User: An arginine on a loop of bacterial cyclic pyranopterin monophosphate synthase meets both the framework and CDR3 of a designed nanobody. What surrounds it?

Target: MKKLTHIDARGAARMVDVSSKPVQHREAVARGEIRLQKATLALVRSQKVAKGNVLATARLAGILAAKKTGDLIPLCHPLPLTHCQVDFDFPRTRDRIVVTATARTAAQTGVEMEALTAVSVAALTIYDMCKAVDKKMVISAIKLVSKTKQ

Starting nanobody: QVQLQESGGGLVQPGGSLRLSCAASGFTISKYLMSWVRQAPGEGREWVSDISAKFGWPFYADSVKGRFTIARDNVKNTLYLLMDSLKSDDTAVYYCARSSHSYVDTPDDFDHWGQGTQVTVSS

Predicted complex (target, then binder):
């Protein structure tokens, strides 16, 4: 098992030094869910939530958050994203929205935190826009699905 | 021309296993939500499983969760249903279906259906 890398010899937080690593093409995919009532889901899909188009707003919010991940997650390297995409799926159970984010870069470290941040902020945006009409929403199951480098 | 052709049905004993296949032609299977739906004699159609477009997230009816696995082979453009621990209640014609939407609320949301394959579970 690898040792903790965000802690120095004195126990203080540190950013991992990647200056000697090669630049590689990197991709990460993350997934999460927001559970909500059937009636709320119907409003989201019909674009009748008072604050505006929930899915379009959440997509943009997730993409913007991915670009700002270095500002939000203190020890993550700032990375120039070459691609970020947020997608939504609606299971037949009609009780949730599945959020998936893909992030890509050419860089010395991976983009898994950017994908996870995109999912998280997209879900938070759905939550914020729907909270007046749904008091029981739960964001859950945020996880990394894949990462690759070349 | 969109076509869906199921195969792999048959007669099995309770507790047995089967793998159903649905060969798709005329479209790229990963671009669509794909479903398995079954119909027992004298009954309405029952949703079994979905696999989402693009990322292939699987979803299952409670009656089959833990026993059935939906899968997709994008190279062969084929949808699968792996059925384990089969019960007599699983006896039905199994259909492969495609939706043009990112979700399905009713059978009318499917724009293409296969002809079905019979699964019979009996001792």
């Amino acid at each position: 098992m690898k040792k903790l890398t965000h802690i120095d010899a004195r126990g203080a937080a540190r950013m991992v030094d990647v200056s000697s690593k090669p630049v590689q093409h990197r991709e990460a995919v993350a997934r999460g869910e927001i559970r909500l009532q059937k009636a709320t889901l119907a409003l989201v899909r019909s674009q009748k939530v008072a604050k505006g188009n929930v899915l379009a707003t959440a997509r943009l919010a997730g993409i913007l958050a991915a670009k700002k991940t270095g500002d939000l997650i203190p020890l993550c390297h700032p990375l120039p994203l070459t691609h970020c995409q947020v997608d939504f799926d609606f299971p037949r159970t009609r009780d949730r929205i599945v959020v998936t984010a893909t992030a890509r870069t050419a860089a010395q470290t991976g983009v898994e935190m950017e994908a996870l941040t995109a999912v998280s902020v997209a879900a938070l945006t759905i939550y914020d826009m729907c909270k007046a009409v749904d008091k029981k929403m739960v964001i859950s199951a945020i996880k990394l699905v894949s990462k690759t480098k070349q | 021309q969109v076509q869906l052709q199921e195969s792999g049905g048959g007669l099995v004993q309770p507790g047995g296993s089967l793998r159903l296949s649905c060969a798709a032609s005329g479209f790229t299977i990963s671009k669509y939500l794909m479903s398995w739906v079954r119909q027992a004699p004298g009954e309405g159609r029952e949703w079994v499983s979905d696999i989402s477009a693009k990322f292939g997230w699987p979803f299952y009816a409670d009656s089959v969760k833990g026993r059935f696995t939906i899968a997709r082979d994008n190279v062969k453009n084929t949808l699968y249903l792996l059925m384990d621990s089969l019960k007599s209640d699983d006896t039905a014609v199994y259909y492969c279906a495609r939706s043009s939407h990112s979700y399905v609320d009713t059978p009318d949301d499917f724009d293409h259906w296969g002809q079905g394959t019979q699964v019979t579970v009996s001792s």

Reply: That is the target's Arg92, in a loop next to a surface of beta strands and the helix residue Arg45. The nanobody's CDR2 lies across the strands, while CDR3 reaches the loop and helix. All structures and binding effects here are computed predictions, not laboratory measurements. Numbering is sequential along each chain rather than by an antibody scheme, and every mutation is in the nanobody. Each candidate is compared with the baseline, the best design so far.

User: The first candidate has tyrosine in place of Phe110, a CDR3 residue that grazes target Arg92. Is that expected to enhance or reduce affinity?

Reply: It is expected to do neither. Tyr110 also just brushes that arginine, so the added hydroxyl seems to contribute little here. The starting design remains the baseline.

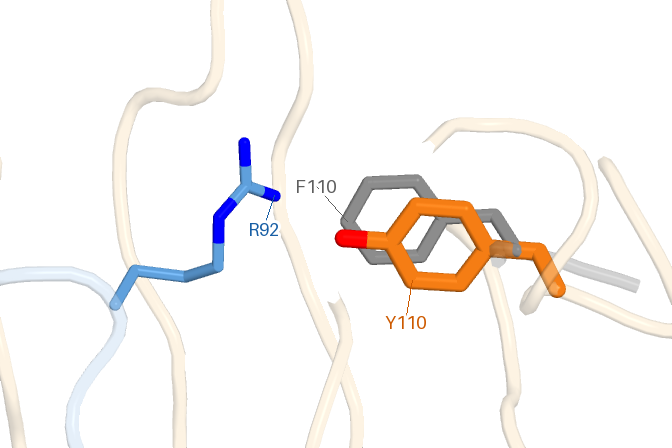
Tyrosine (orange) in place of Phe110 (gray), with target Arg92 in blue. In every panel, a dashed line is a polar contact in that particular model; the text counts only contacts that most of the models share.

User: In CDR2, Phe55 rests against target Val29, Asp87 and Thr100. What affinity change is expected with leucine in its place?

Reply: A large decrease, and the candidate has no reliable bound pose. Leucine is still hydrophobic, but it probably cannot cover this patch of strands as a broad, flat ring does. Phe55 stays.

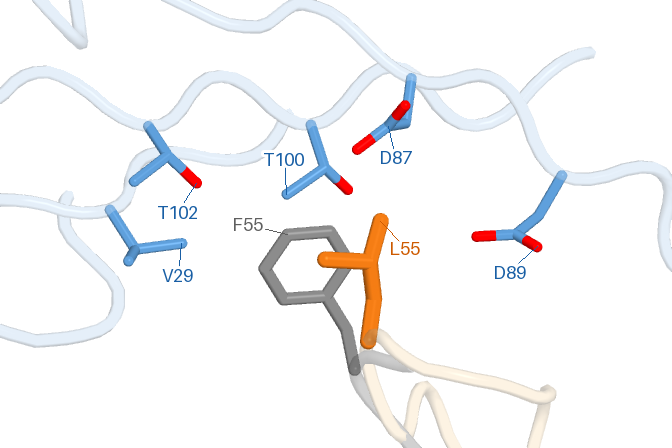
Leucine in place of Phe55, with target Val29, Asp87, Asp89, Thr100 and Thr102.

User: Trp57, also in CDR2, lies against target Arg31, Val98, Thr100 and Val145, and hydrogen-bonds to that threonine. Could you say whether glutamine in its place is favourable?

Reply: No, it is predicted to be strongly unfavourable, with no convincing placement on the target. Glutamine can donate a hydrogen bond, but it lacks the indole's wide nonpolar face, which is likely the costly loss.

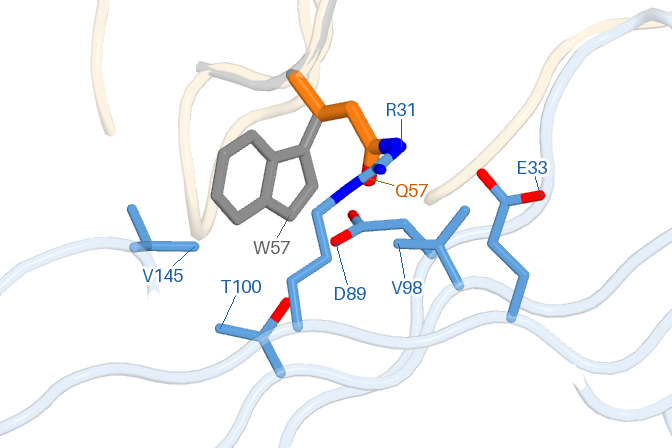
Glutamine in place of Trp57, overlaid on the earlier pose, with target Arg31, Glu33, Asp89, Val98, Thr100 and Val145.

User: Ala53 in CDR2 has no consistent contact with the target. Does a candidate with valine there outperform the baseline?

Reply: No, they are predicted to perform alike. Val53 makes no lasting contact either, which may be why the extra bulk is tolerated. The baseline keeps alanine.

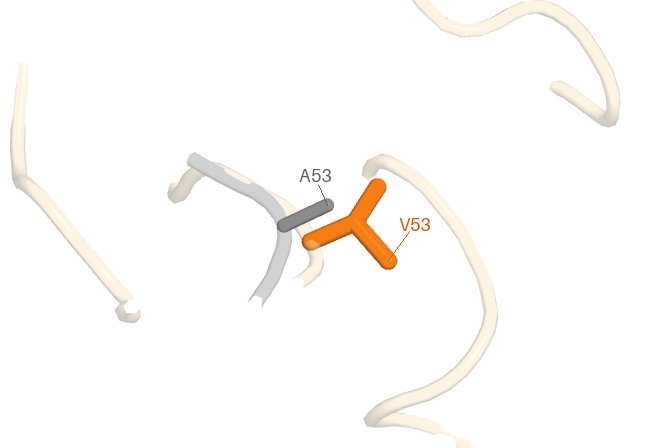
Valine in place of Ala53, with no target residue near enough to draw.

User: Assess whether tyrosine in place of Trp57, together with asparagine in place of Phe110, damages binding. The tryptophan covers the strands around target Thr100, and the phenylalanine skims target Arg92.

Reply: It does; predicted binding suffers badly, and no dependable pose emerges. The smaller ring at 57 is a plausible cause, given the surface tryptophan covers, but this pair cannot separate the two effects. Neither mutation is kept.

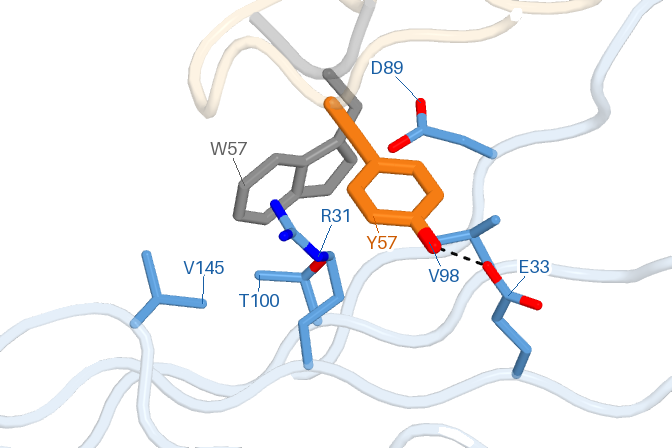
Tyrosine in place of Trp57, with target Arg31, Glu33, Asp89, Val98, Thr100 and Val145.

User: Phe59 in CDR2 sits against target Pro91 and Val98. Is methionine in its place expected to enhance or reduce affinity?

Reply: It is expected to reduce it sharply, leaving the bound arrangement uncertain. Aromatic rings stack well against proline, and a flexible methionine probably gives a poorer fit. Phe59 remains.

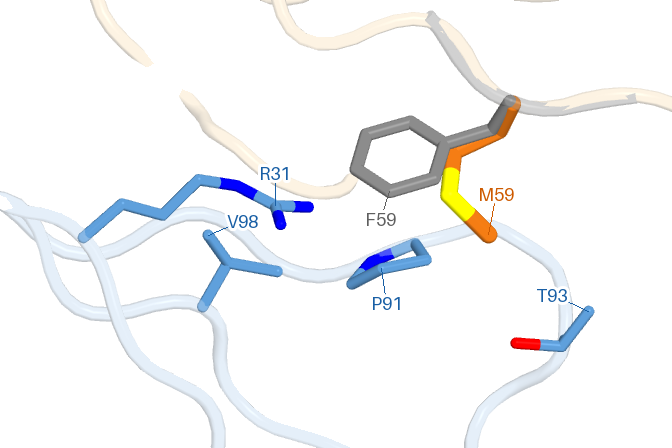
Methionine in place of Phe59, overlaid on the earlier pose, with target Arg31, Pro91, Thr93 and Val98.

User: Ser52 in CDR2 only just reaches target Asp89. What is the expected affinity change with asparagine in its place?

Reply: A large decrease, with no trustworthy pose, so serine stays. Its faint contact does not explain so large an effect. There may simply be too little room for a bigger side chain, or serine may help shape CDR2.

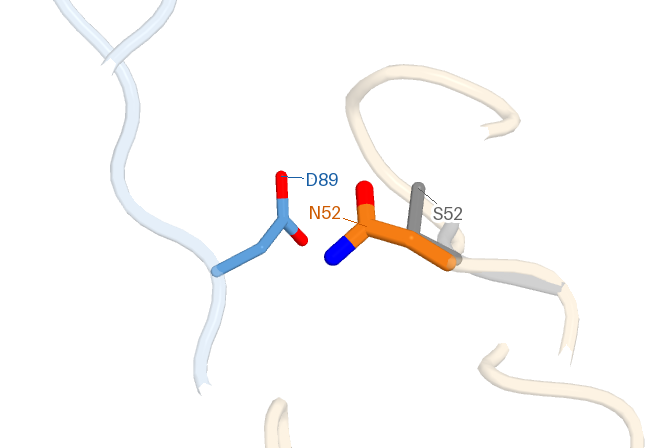
Asparagine in place of Ser52, overlaid on the earlier pose, with target Asp89.

User: Is leucine in place of Phe59, the ring against target Pro91 and Val98, a favourable change?

Reply: No, it is modelled as highly unfavourable, and the nanobody finds no clear position. With methionine also failing, hydrophobicity alone appears insufficient, and the ring's shape probably matters.

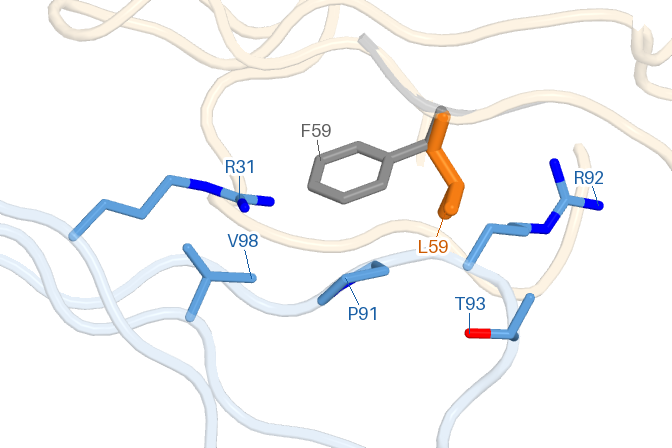
Leucine in place of Phe59, overlaid on the earlier pose, with target Arg31, Pro91, Arg92, Thr93 and Val98.

User: Take arginine in place of Ser52 and glutamate in place of Lys54, both in CDR2. The serine grazes target Asp89, and the lysine forms a salt bridge with target Asp87. Does this candidate outperform the baseline?

Reply: No, it is predicted to underperform severely and lacks a reliable pose. Glutamate could repel the target's aspartate, and arginine could crowd the interface, but either or both may be responsible. The baseline is unchanged.

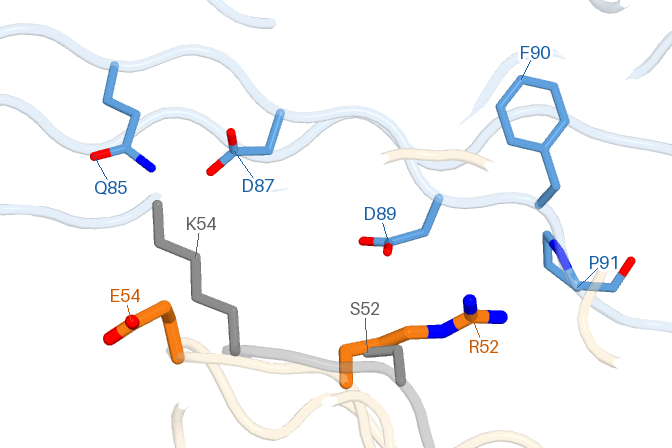
Arginine in place of Ser52 and glutamate in place of Lys54, with target Gln85, Asp87, Asp89, Phe90 and Pro91.

User: Tyr103 in CDR3 leans on target Arg45 and Phe90. Assess whether glutamate in its place damages binding.

Reply: It doesn't; predicted binding improves, and this candidate becomes the baseline. Yet Glu103 has no persistent target contact, and the nanobody's Asp105 loses its salt bridge to target Arg45. The contacts do not explain the gain.

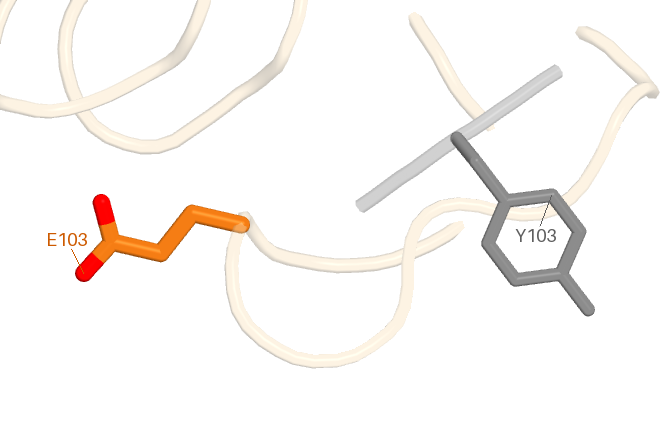
Glutamate in place of Tyr103, with the old binder overlaid on the new pose and no target residue near enough to draw.

User: In this baseline, Trp57 touches target Arg31, Thr100 and Val145 and keeps its hydrogen bond. Is isoleucine in its place expected to enhance or reduce affinity?

Reply: It is expected to reduce it greatly, with no credible bound structure. Isoleucine offers neither a flat face nor a side-chain hydrogen-bond donor, so it is probably a poor match for this surface. Trp57 stays.

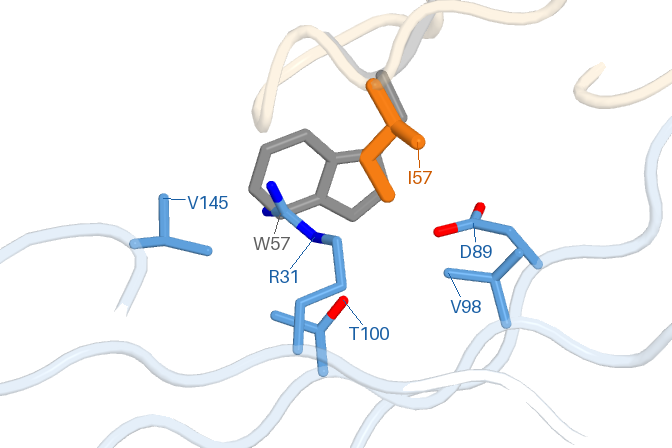
Isoleucine in place of Trp57, with target Arg31, Asp89, Val98, Thr100 and Val145.

User: In CDR3, Pro107 lightly brushes target Arg45 and Arg92, while Phe110 now rests on the latter. What affinity change is expected with aspartate in place of Pro107 and tyrosine in place of Phe110?

Reply: An increase, and both mutations enter the baseline. Asp107 forms a salt bridge with target Arg92, Tyr110 hydrogen-bonds to it, and the nanobody's Asp105 regains its bridge to target Arg45. Giving the loop arginine charged and polar partners plausibly helps. Tyr110 alone is neutral in the starting design, but Asp107 has no separate test, so the credit belongs to the pair.

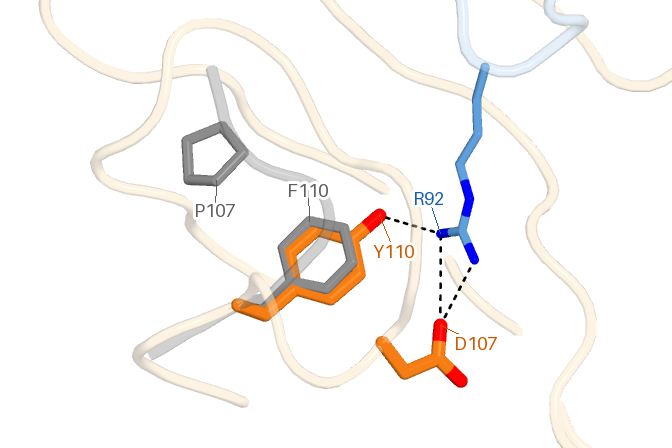
Aspartate in place of Pro107 and tyrosine in place of Phe110, with target Arg92 and the old binder overlaid on the new pose.

User: Glu103 now lies against target Arg45 and Phe90, forming a salt bridge with the arginine, and Phe59 still meets target Pro91 and Val98. Is methionine in place of both Phe59 and Glu103 favourable?

Reply: No, the prediction is strongly unfavourable, and neither is kept. Met59 touches target Pro91, Thr93 and Arg96, while target Val98 is picked up by the nanobody's Trp57. Met103 keeps the packing but cannot form the salt bridge. Losing the ring at 59 fits the earlier results, though position 103 may contribute.

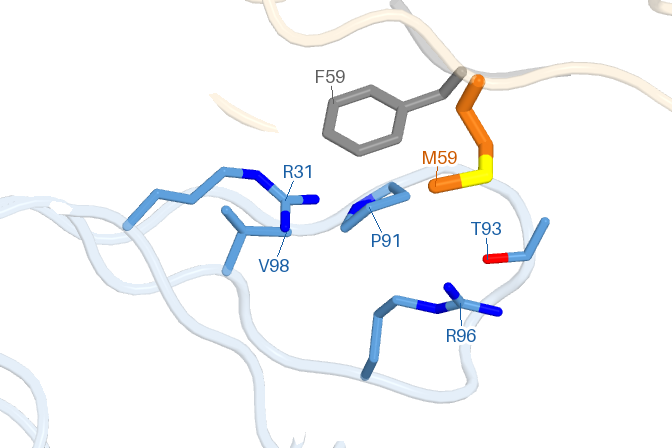
Methionine in place of Phe59, with target Arg31, Pro91, Thr93, Arg96 and Val98.

User: Consider tyrosine alone in place of Trp57, which contacts target Arg31, Thr100 and Val145. Does that outperform the baseline?

Reply: No, it underperforms by a wide predicted margin, without a well-defined pose. This time the loss belongs to position 57 alone. An aromatic ring is apparently not enough; the indole's size and the placement of its NH may both count.

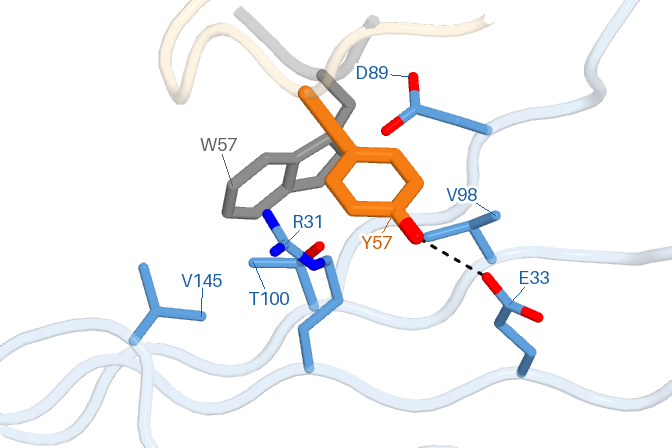
Tyrosine in place of Trp57, with target Arg31, Glu33, Asp89, Val98, Thr100 and Val145.

User: Assess whether tyrosine in place of Glu103 damages binding. The glutamate touches target Phe90 and pairs with target Arg45.

Reply: It doesn't; computed binding improves, making this the baseline. Tyr103 rests on the same residues without the salt bridge, and the nanobody's Asp105 gains packing against target Arg94. This undoes a mutation that is itself an improvement in the starting design, so the preference at 103 seems to depend on the rest of CDR3, which now carries Asp107 and Tyr110.

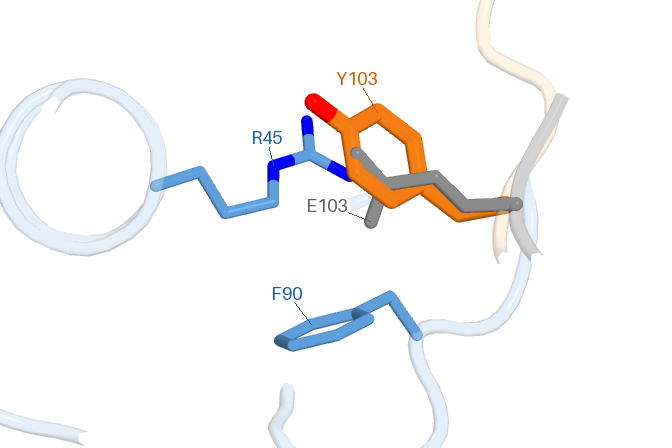
Tyrosine in place of Glu103, with target Arg45 and Phe90.

User: Is tryptophan in place of Tyr103, against target Arg45 and Phe90, expected to enhance or reduce affinity?

Reply: It is expected to do neither. Trp103 keeps the same partners, suggesting that the larger ring fits but adds nothing useful. Tyrosine is retained.

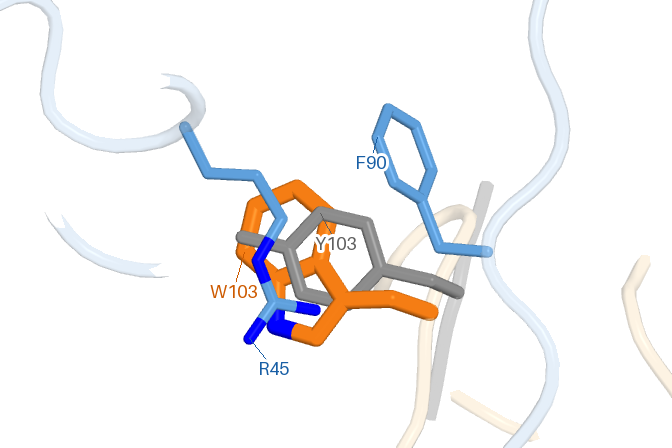
Tryptophan in place of Tyr103, with target Arg45 and Phe90.

User: Trp57 here lies on target Arg31 and Val145 and hydrogen-bonds to target Thr100. What affinity change is expected with aspartate in its place?

Reply: A large decrease, so tryptophan stays. Asp57 contacts target Arg31 and forms a salt bridge with it, but the pose shifts. The nanobody's Lys54 and Phe55 lose their hold on target Asp87, and its Asp105 no longer packs against target Arg94. A new charge pair apparently cannot replace the ring that helps seat CDR2.

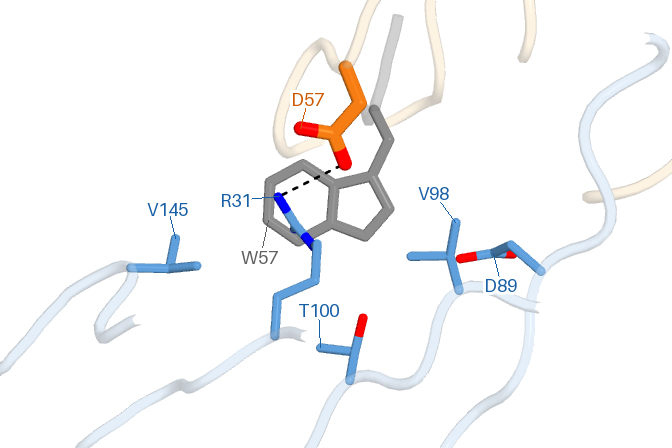
Aspartate in place of Trp57, with target Arg31, Asp89, Val98, Thr100 and Val145.

User: Which design is best overall?

Reply: It is the one with aspartate in place of Pro107 and tyrosine in place of Phe110, with position 103 back at its original tyrosine. Its predicted binding is far better than the start's, and the modelled interface carries moderate confidence.

Final nanobody: QVQLQESGGGLVQPGGSLRLSCAASGFTISKYLMSWVRQAPGEGREWVSDISAKFGWPFYADSVKGRFTIARDNVKNTLYLLMDSLKSDDTAVYYCARSSHSYVDTDDDYDHWGQGTQVTVSS

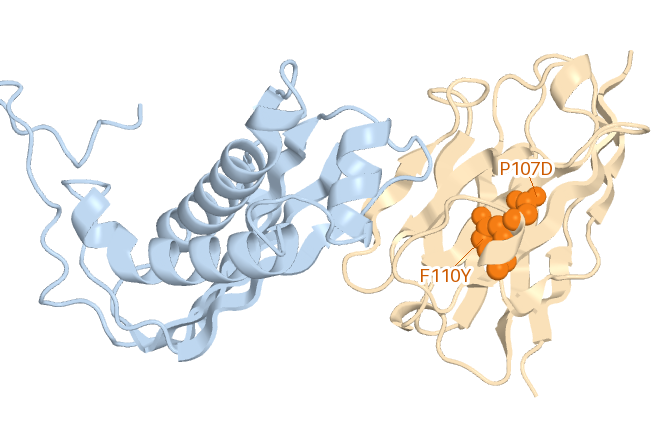
The whole final complex, with the target pale blue, the nanobody pale orange, and its changed side chains, Asp107 and Tyr110, as orange spheres.

User: What does this target want from a binder?

Reply: The predictions favour an aromatic CDR2 across the strands: Phe55 on target Val29, Asp87 and Thr100, Trp57 on target Arg31 and Val145 with a hydrogen bond to target Thr100, and Phe59 on target Pro91 and Val98. Beside them, the best design keeps a small Ser52 and a positive Lys54 facing target Asp87.

In CDR3, they favour acidic and polar partners for the target's arginines. Asp105 pairs with target Arg45, while Asp107 and Tyr110 together engage target Arg92, which also rests against the nanobody's Trp47 and Val104. In that setting, tyrosine and tryptophan serve about equally at 103.

The changes to avoid, by these predictions, are trading the CDR2 phenylalanines for nonaromatic side chains, enlarging Ser52, and replacing Trp57, even with a smaller ring or a complementary charge.